Tuning a nanobody against a putative quinol monooxygenase from Mycobacterium sp.

Target sequence: MAANNEVVLIAEATALPGKHDDLRHAFDILVRQTRAEEGVNAFILHEARDKPGHFMLYEVYRDQSAVEAHFATAHFGAIVKALAEFAEGGVPRLTYYTETGS

Starting nanobody (VHH) sequence: QVQLQESGGGLVQAGGSLRLSCAASRSIDSFYMVNWYRQPPGMQRELVATINKAGNTNYADSVKGRFTISRDRARNTVYLQMNSLKPEDTGVYYCNAFGHDDSKGTIEHYWGQGTQVTVSS

Structure prediction before any mutation:
């Protein structure tokens, strides 16, 4: 297997009561702008089937440098502001994953 | 373990100024973003200001033109200069940092304990 420098992130956030549409709209904008970044291989928004307003982003970056570039963008700054207004806790939960070799 | 310690809160009359400090136990350049939040009495915590690793800043509309976030790399400290304070600015102000934690292999949010700001009319 060739070496793989890709970074996989799972980001989760739950909308505050009454803020589901606002948070979804902010995420839709983030997805469109993030997909224009050269180092982003996947950026896909999901909503939990049994928990309306609970969102998950599946994010794949070319390498760690691409992750840092994403965090420096203006559109990342905008989602930080939107999360503070529309999400429980005001911040997302982010978790790194490593693709298994199976 | 990453520690954030806020200081500089207190009682001030409307129209006055305060400077809050957030001292970090690790280089502030190692965080992707450092933020100030506040929690007014009986309300949810809200974002006040951000500064990212590149030095770009953003502010809540309610504080634009009155508050300034800045950093001092030599002191590992992020500041919030608060001018023209209003009673509505009353609350507990929290420092928050967002970055990679090498010991855990995760991206973490670190929170300070908060500092009280009270603006009297």
């Amino acid at each position: 297997m060739a070496a793989n420098n890709e970074v996989v992130l799972i980001a989760e956030a739950t909308a505050l009561p009454g803020k589901h549409d606002d948070l979804r709209h902010a995420f839709d904008i983030l997805v469109r702008q993030t997909r224009a970044e050269e180092g982003v291989n996947a950026f896909i928004l999901h909503e939990a089937r049994d928990k309306p307003g609970h969102f998950m982003l599946y994010e794949v970056y070319r390498d760690q440098s691409a992750v840092e570039a994403h965090f420096a963008t203006a559109h990342f700054g905008a989602i930080v502001k939107a999360l503070a207004e529309f999400a429980e806790g005001g911040v997302p939960r982010l978790t790194y994953y490593t693709e298994t070799g199976s | 373990q990453v520690q954030l310690q806020e200081s500089g809160g207190g009682l001030v009359q409307a129209g006055g100024s305060l400077r809050l400090s957030c001292a970090a136990s690790r280089s502030i350049d190692s965080f992707y973003m450092v933020n100030w939040y506040r929690q007014p009495p009986g309300m949810q915590r809200e974002l006040v200001a951000t500064i990212n690793k590149a030095g770009n800043t953003n502010y809540a509309d309610s504080v634009k033109g009155r508050f300034t976030i800045s950093r001092d790399r030599a002191r590992n400290t992020v500041y919030l200069q608060m001018n023209s304070l209003k009673p509505e600015d009353t609350g507990v102000y929290y420092c928050n940092a967002f970055g990679h934690d090498d010991s855990k292999g995760t991206i973490e949010h670190y929170w300070g304990q908060g500092t009280q700001v009270t603006v009297s009319s």

Numbering is sequential along each chain, with no antibody scheme. The site combines the target's helices (Q64, E68, F71, F76, V80, K81, A84), strands (L9, L94, Y96) and a loop (V91). The binder's CDR1 meets the helices through Y32 and M33, its CDR3 contributes F98, I107 and H109, and its framework lies against the target's K81 and A84.

All structures and binding outcomes here are computational estimates, and none has been measured. Each step is compared with the working design, meaning the best so far, and every swap is in the binder.

Step 1 is T106→Y in CDR3, where threonine only grazes the target's Y96. Predicted binding is about unchanged, and the swap is not kept. Tyrosine also just brushes Y96, so the ring apparently finds little to do. A new salt bridge from the binder's K53 to the target's E68 brings no evident gain.

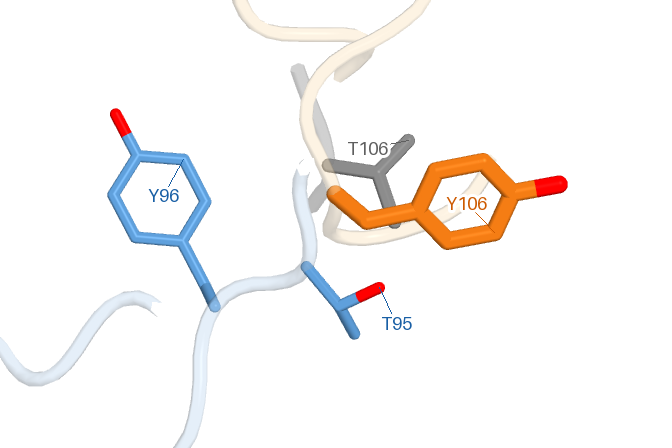
T106→Y near the target's T95 and Y96, with the old side chain gray, the new one orange and target residues blue. Each close-up shows one of several predicted models, with close polar atoms joined by dashes; the text follows the consensus of the predictions, so the two can differ.

Step 2 is Y32→R + Y59→F. Y32 hydrogen-bonds to the target's Q64 and rests on E68 and F71, while Y59 in CDR2 hardly reaches K81. The pair makes a poorer predicted binder, with no reliable placement on the target. Y32 has more contacts to lose, but this step cannot separate the swaps.

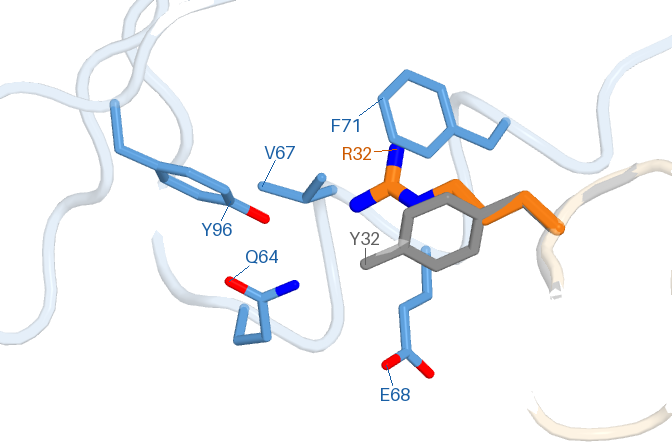
Y32→R laid onto the earlier design's pose, with the target's Q64, E68, F71 and Y96.

Step 3 tries T106→R, again replacing a light touch on the target's Y96. This is neither a better nor a poorer predicted binder, so threonine stays. Arginine sits near the like-charged target R93. Elsewhere, the binder's Y32 bonds to Y96 and its K53 pairs with E68, while its L47 leaves A84. These changes may roughly cancel.

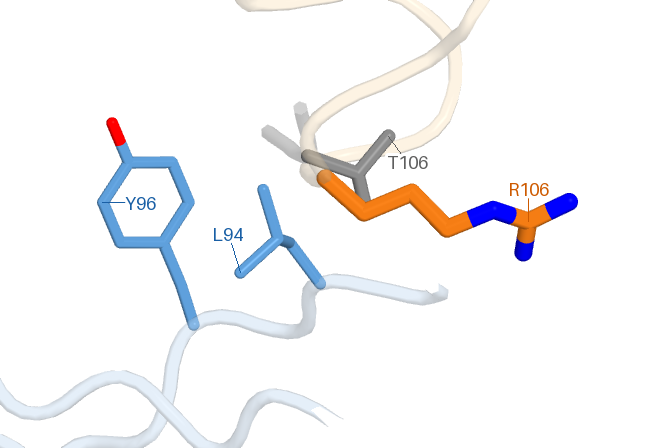
T106→R beside the target's L94 and Y96.

Step 4 is A54→R + F98→M. A54 in CDR2 has no consistent contact, and F98 lies against the target's F71, F76 and L94. The result is a better predicted binder and becomes the working design. R54 reaches the target's A69 and A72, while M98 keeps both phenylalanines but gives up L94.

The binder's Y32 also gains a hydrogen bond to Y96, and its Q44 bonds to the backbone of A84 and E85. Its L47 leaves A84, and the target's K81 loses both a salt bridge with D61 and a like-charged neighbor in K64. Longer reach at 54 or flexibility at 98 could help the binder settle, but neither swap can be credited alone.

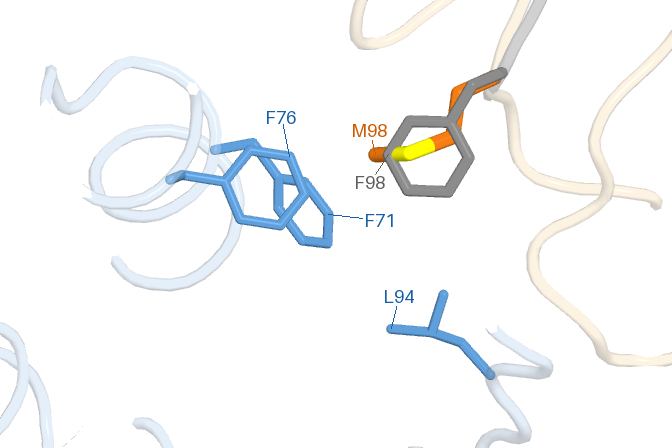
F98→M among the target's F71, F76 and L94.

Step 5 is I107→V. Isoleucine nestles among the target's L9, F71, L94 and Y96, and its backbone hydrogen-bonds to that of L94. The variant is a poorer predicted binder and its pose is uncertain. Valine is just one carbon smaller, which suggests this hydrophobic patch needs a close fit.

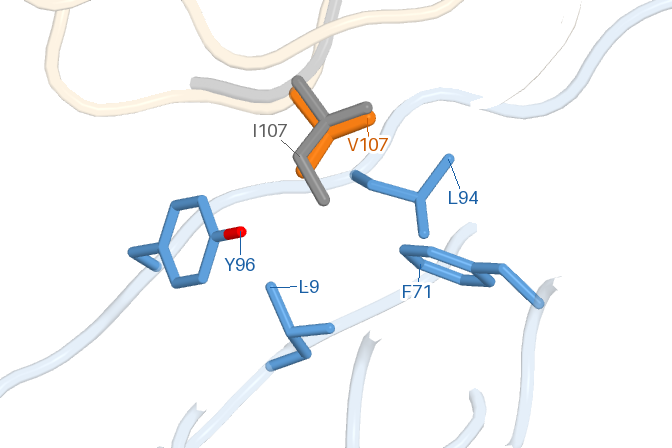
I107→V with the target's L9, F71, L94 and Y96.

Step 6 is N52→W in CDR2, where asparagine rests on the target's A72. Out comes a poorer predicted binder with no dependable pose. A bulky indole may not fit so close to the helix.

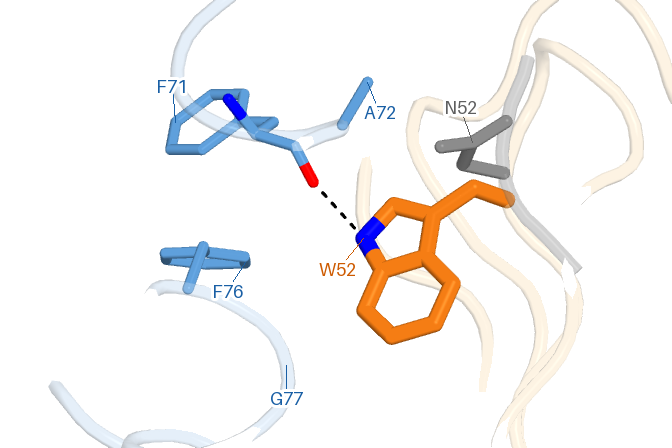
N52→W near the target's F71, A72, F76 and G77.

Step 7 takes Y32→R alone. The tyrosine now hydrogen-bonds to the target's Q64 and Y96 as well as lying on E68 and F71. This is a far poorer predicted binder, and it cannot be placed with confidence. Arginine might seem a good partner for E68, but charge apparently cannot replace a flat ring tipped with a hydroxyl.

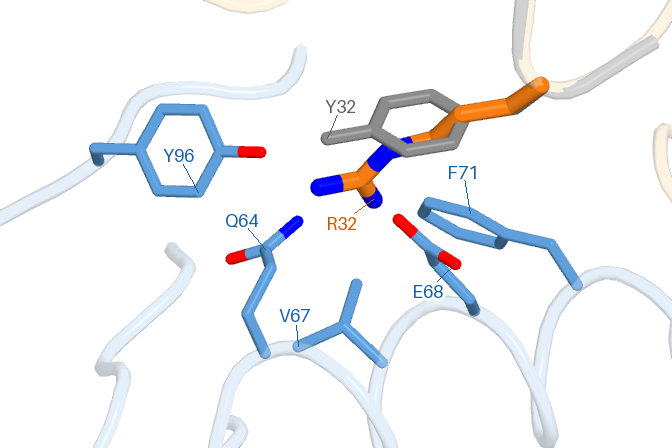
Y32→R laid onto the earlier design's pose, beside the target's Q64, E68, F71 and Y96.

Step 8, Y32→W, offers those same four target residues a larger ring. It too is a poorer predicted binder without a trustworthy pose. Being aromatic seems insufficient, perhaps because tryptophan has a different shape and no hydroxyl.

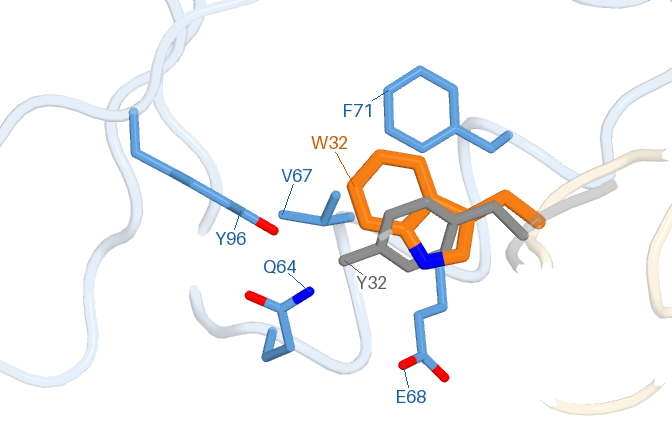
Y32→W with the target's Q64, E68, F71 and Y96.

Step 9 is H109→F in CDR3, where histidine leans on the target's V91. This gives a better predicted binder, and F109 joins the working design. Phenylalanine covers both V91 and P92, although the binder's Q44 loses its bond to the A84 backbone. A nonpolar ring plausibly suits these greasy loop residues better than a polar imidazole.

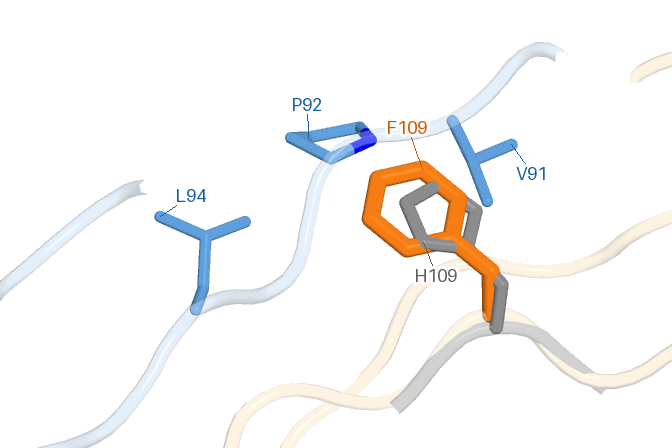
H109→F by the target's V91, P92 and L94.

Step 10 is G105→R + F109→L. G105 in CDR3 skims the target's Y96, and F109 covers V91 and P92. Together they yield a far poorer predicted binder whose position is unresolved. Losing glycine's backbone freedom, the ring's flat face, or both could be responsible.

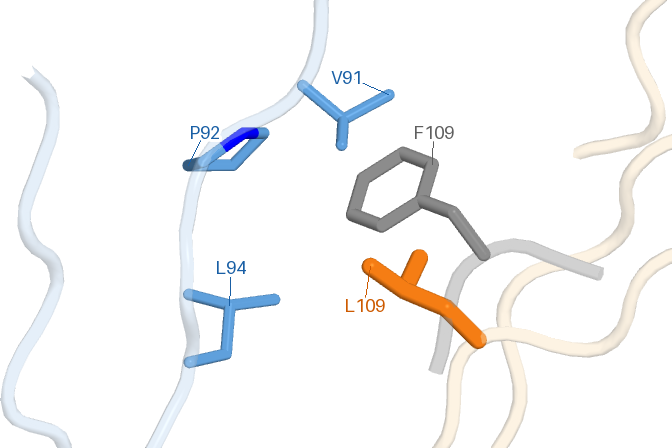
F109→L by the target's V91, P92 and L94.

Step 11 is Y32→K + G105→P. Here Y32 bonds to the target's Q64 and lies on E68 and F71, with G105 still just touching Y96. Again the variant is a far poorer predicted binder with no convincing pose. Lysine removes the ring and proline constrains the loop, and their effects cannot be told apart.

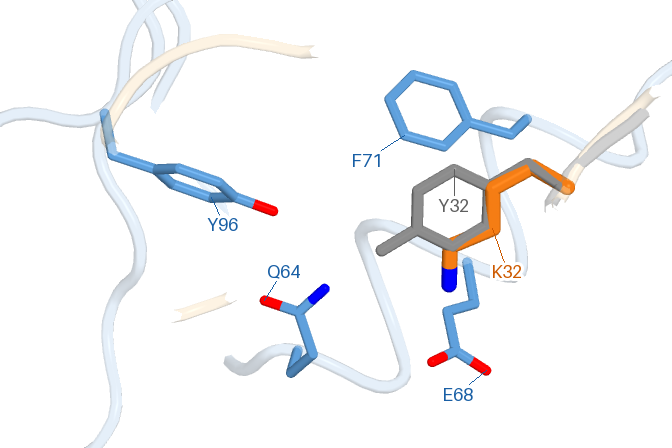
Y32→K laid onto the earlier design's pose, with the target's Q64, E68, F71 and Y96.

Step 12 is H100→D in CDR3, where histidine sits against the target's Y96. The variant is a far better predicted binder, and D100 is carried forward. Aspartate keeps that contact and adds a hydrogen bond to Y96. A carboxylate is a good acceptor for a tyrosine hydroxyl, which probably contributes to the gain.

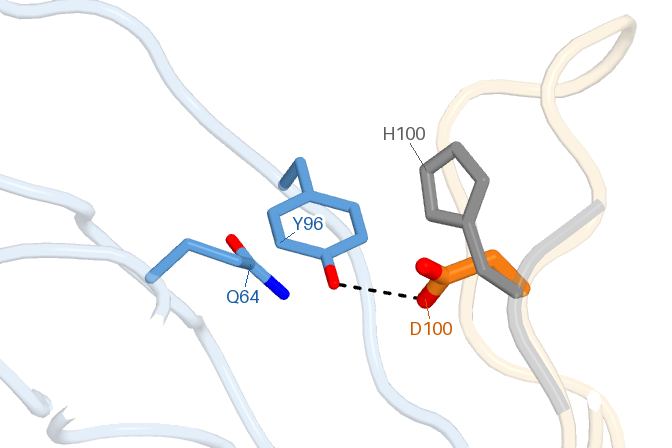
H100→D near the target's Q64 and Y96.

Step 13 is F109→R, replacing the ring over the target's V91 and P92. That makes a far poorer predicted binder. Arginine holds on to V91 but loses P92, and its charge is probably ill suited to this nonpolar surface.

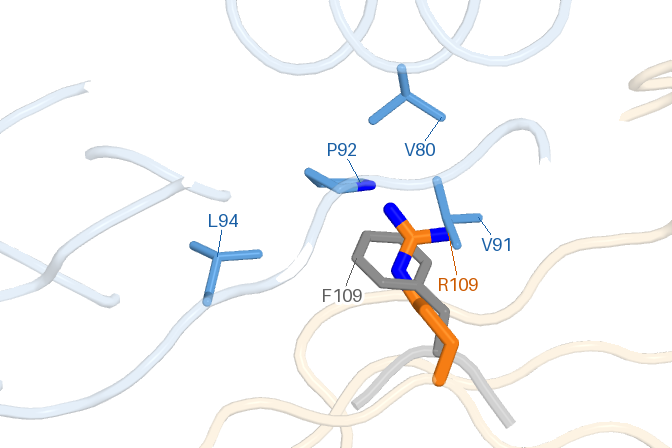
F109→R with the target's V80, V91, P92 and L94.

Step 14 is Y32→H + I107→P. Y32 engages the target's Q64, E68, F71 and Y96, while I107 touches L9, F71, L94 and Y96 and bonds to the L94 backbone. The combination is a far poorer predicted binder. H32 keeps only F71, and P107 loses F71 and the backbone bond. The binder's D100 stops packing on Y96, its G105 loses a backbone bond to Y96, and its T106 leaves T95, though D61 regains its salt bridge with K81. CDR3 seems to loosen from the strand, but either swap could contribute.

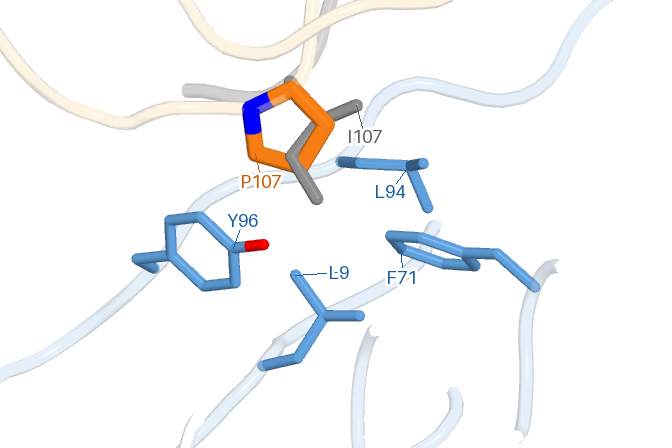
I107→P among the target's L9, F71, L94 and Y96.

Step 15 puts I107→M into that same patch of the target's L9, F71, L94 and Y96. It is a far poorer predicted binder. Yet methionine keeps all four contacts and the backbone bond, and only the binder's T106 loses its touch on T95. The contacts do not explain so large a drop, though isoleucine's branched, less flexible shape may matter.

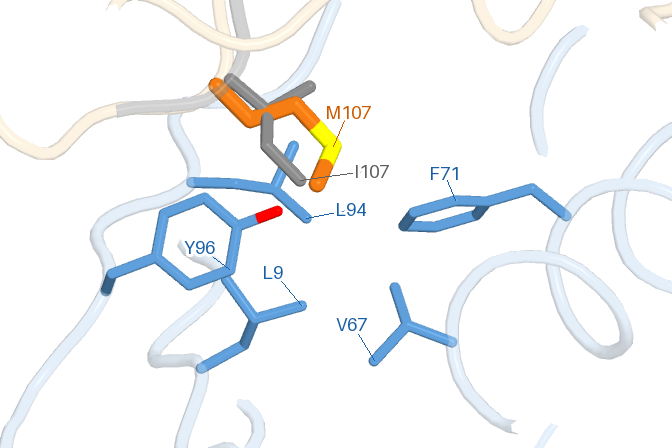
I107→M with the target's L9, V67, F71, L94 and Y96.

Step 16, F109→Y, adds a hydroxyl to the ring on the target's V91 and P92. A poorer predicted binder results, even though tyrosine keeps both contacts and adds L94. The hydroxyl may pay a price for sitting among nonpolar groups with no hydrogen-bond partner on the target.

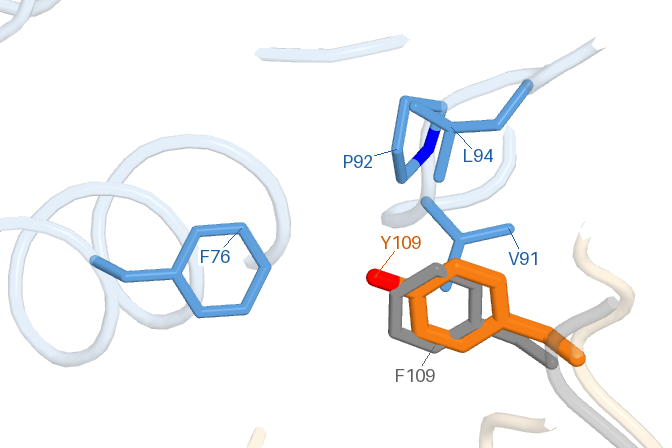
F109→Y near the target's F76, V91, P92 and L94.

Step 17 is Y32→D + F109→Q, replacing one ring at the target's Q64, E68, F71 and Y96 and another at V91 and P92. The design is a far poorer predicted binder and lacks a credible pose. Aspartate could repel E68, and glutamine is polar for that loop, but the share of each is unknown.

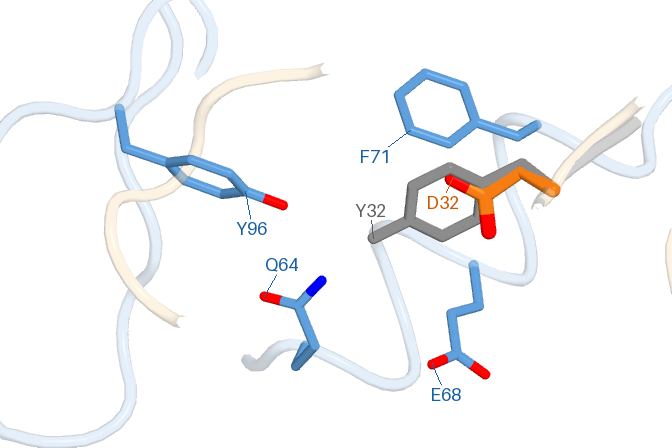
Y32→D laid onto the earlier design's pose, with the target's Q64, E68, F71 and Y96.

Step 18 is I107→P alone, at the residue that touches the target's L9, F71, L94 and Y96 and bonds to the L94 backbone. This is a far poorer predicted binder, so proline does not need H32 to cause a large loss. F71 contact goes, as do the backbone bonds from 107 to L94 and from the binder's G105 to Y96. Proline has no amide hydrogen to donate and likely disrupts the pairing of CDR3 with the strand.

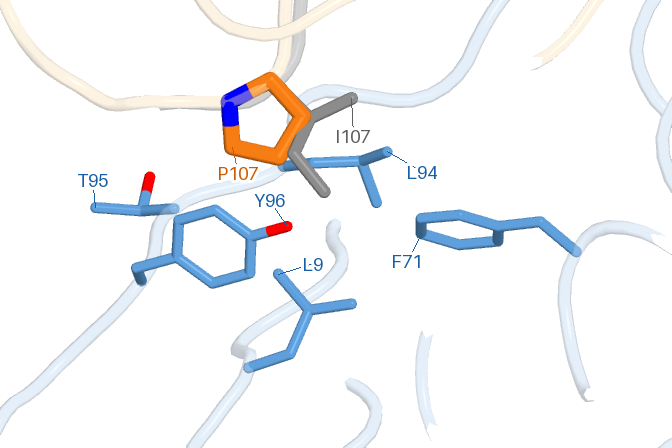
I107→P with the target's L9, F71, L94, T95 and Y96.

The best design is the one from step 12, carrying A54→R + F98→M + H100→D + H109→F. It is a far better predicted binder than the start, and its interface is modelled with confidence.

Final sequence: QVQLQESGGGLVQAGGSLRLSCAASRSIDSFYMVNWYRQPPGMQRELVATINKRGNTNYADSVKGRFTISRDRARNTVYLQMNSLKPEDTGVYYCNAMGDDDSKGTIEFYWGQGTQVTVSS

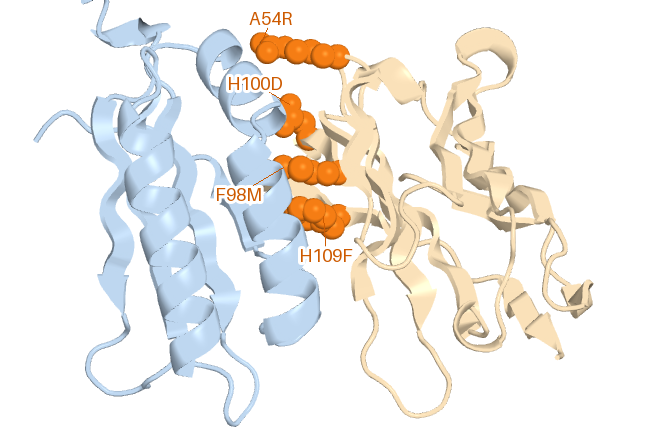
The whole final complex, with the target pale blue, the binder pale orange and side chains that differ from the start as orange spheres.

For this target, the predictions favor a CDR3 that pairs with the strand, through backbone bonds from the binder's G105 to Y96 and from its I107 to L94. Along that loop they favor isoleucine at 107 for the L9, F71, L94 and Y96 patch, aspartate at 100 to hydrogen-bond with Y96, and a nonpolar phenylalanine ring at 109 over V91 and P92. In CDR1 they favor tyrosine at 32, which both lies on E68 and F71 and bonds to Q64 and Y96.

On the target's helices, the best model places the binder's hydrophobic M33 and M98 against F76, its small N52 and long R54 at A72, and its K53 in a salt bridge with E68. R54 and M98 are supported only as a pair, and position 106 accepts tyrosine or arginine without predicted gain.

The predictions argue against arginine or tryptophan at 32, tryptophan at 52, valine, methionine or proline at 107, and arginine or an added hydroxyl at 109. The other replacements at 32 and 109, and those at 59 and 105, fare poorly only in combinations, so their individual costs remain open.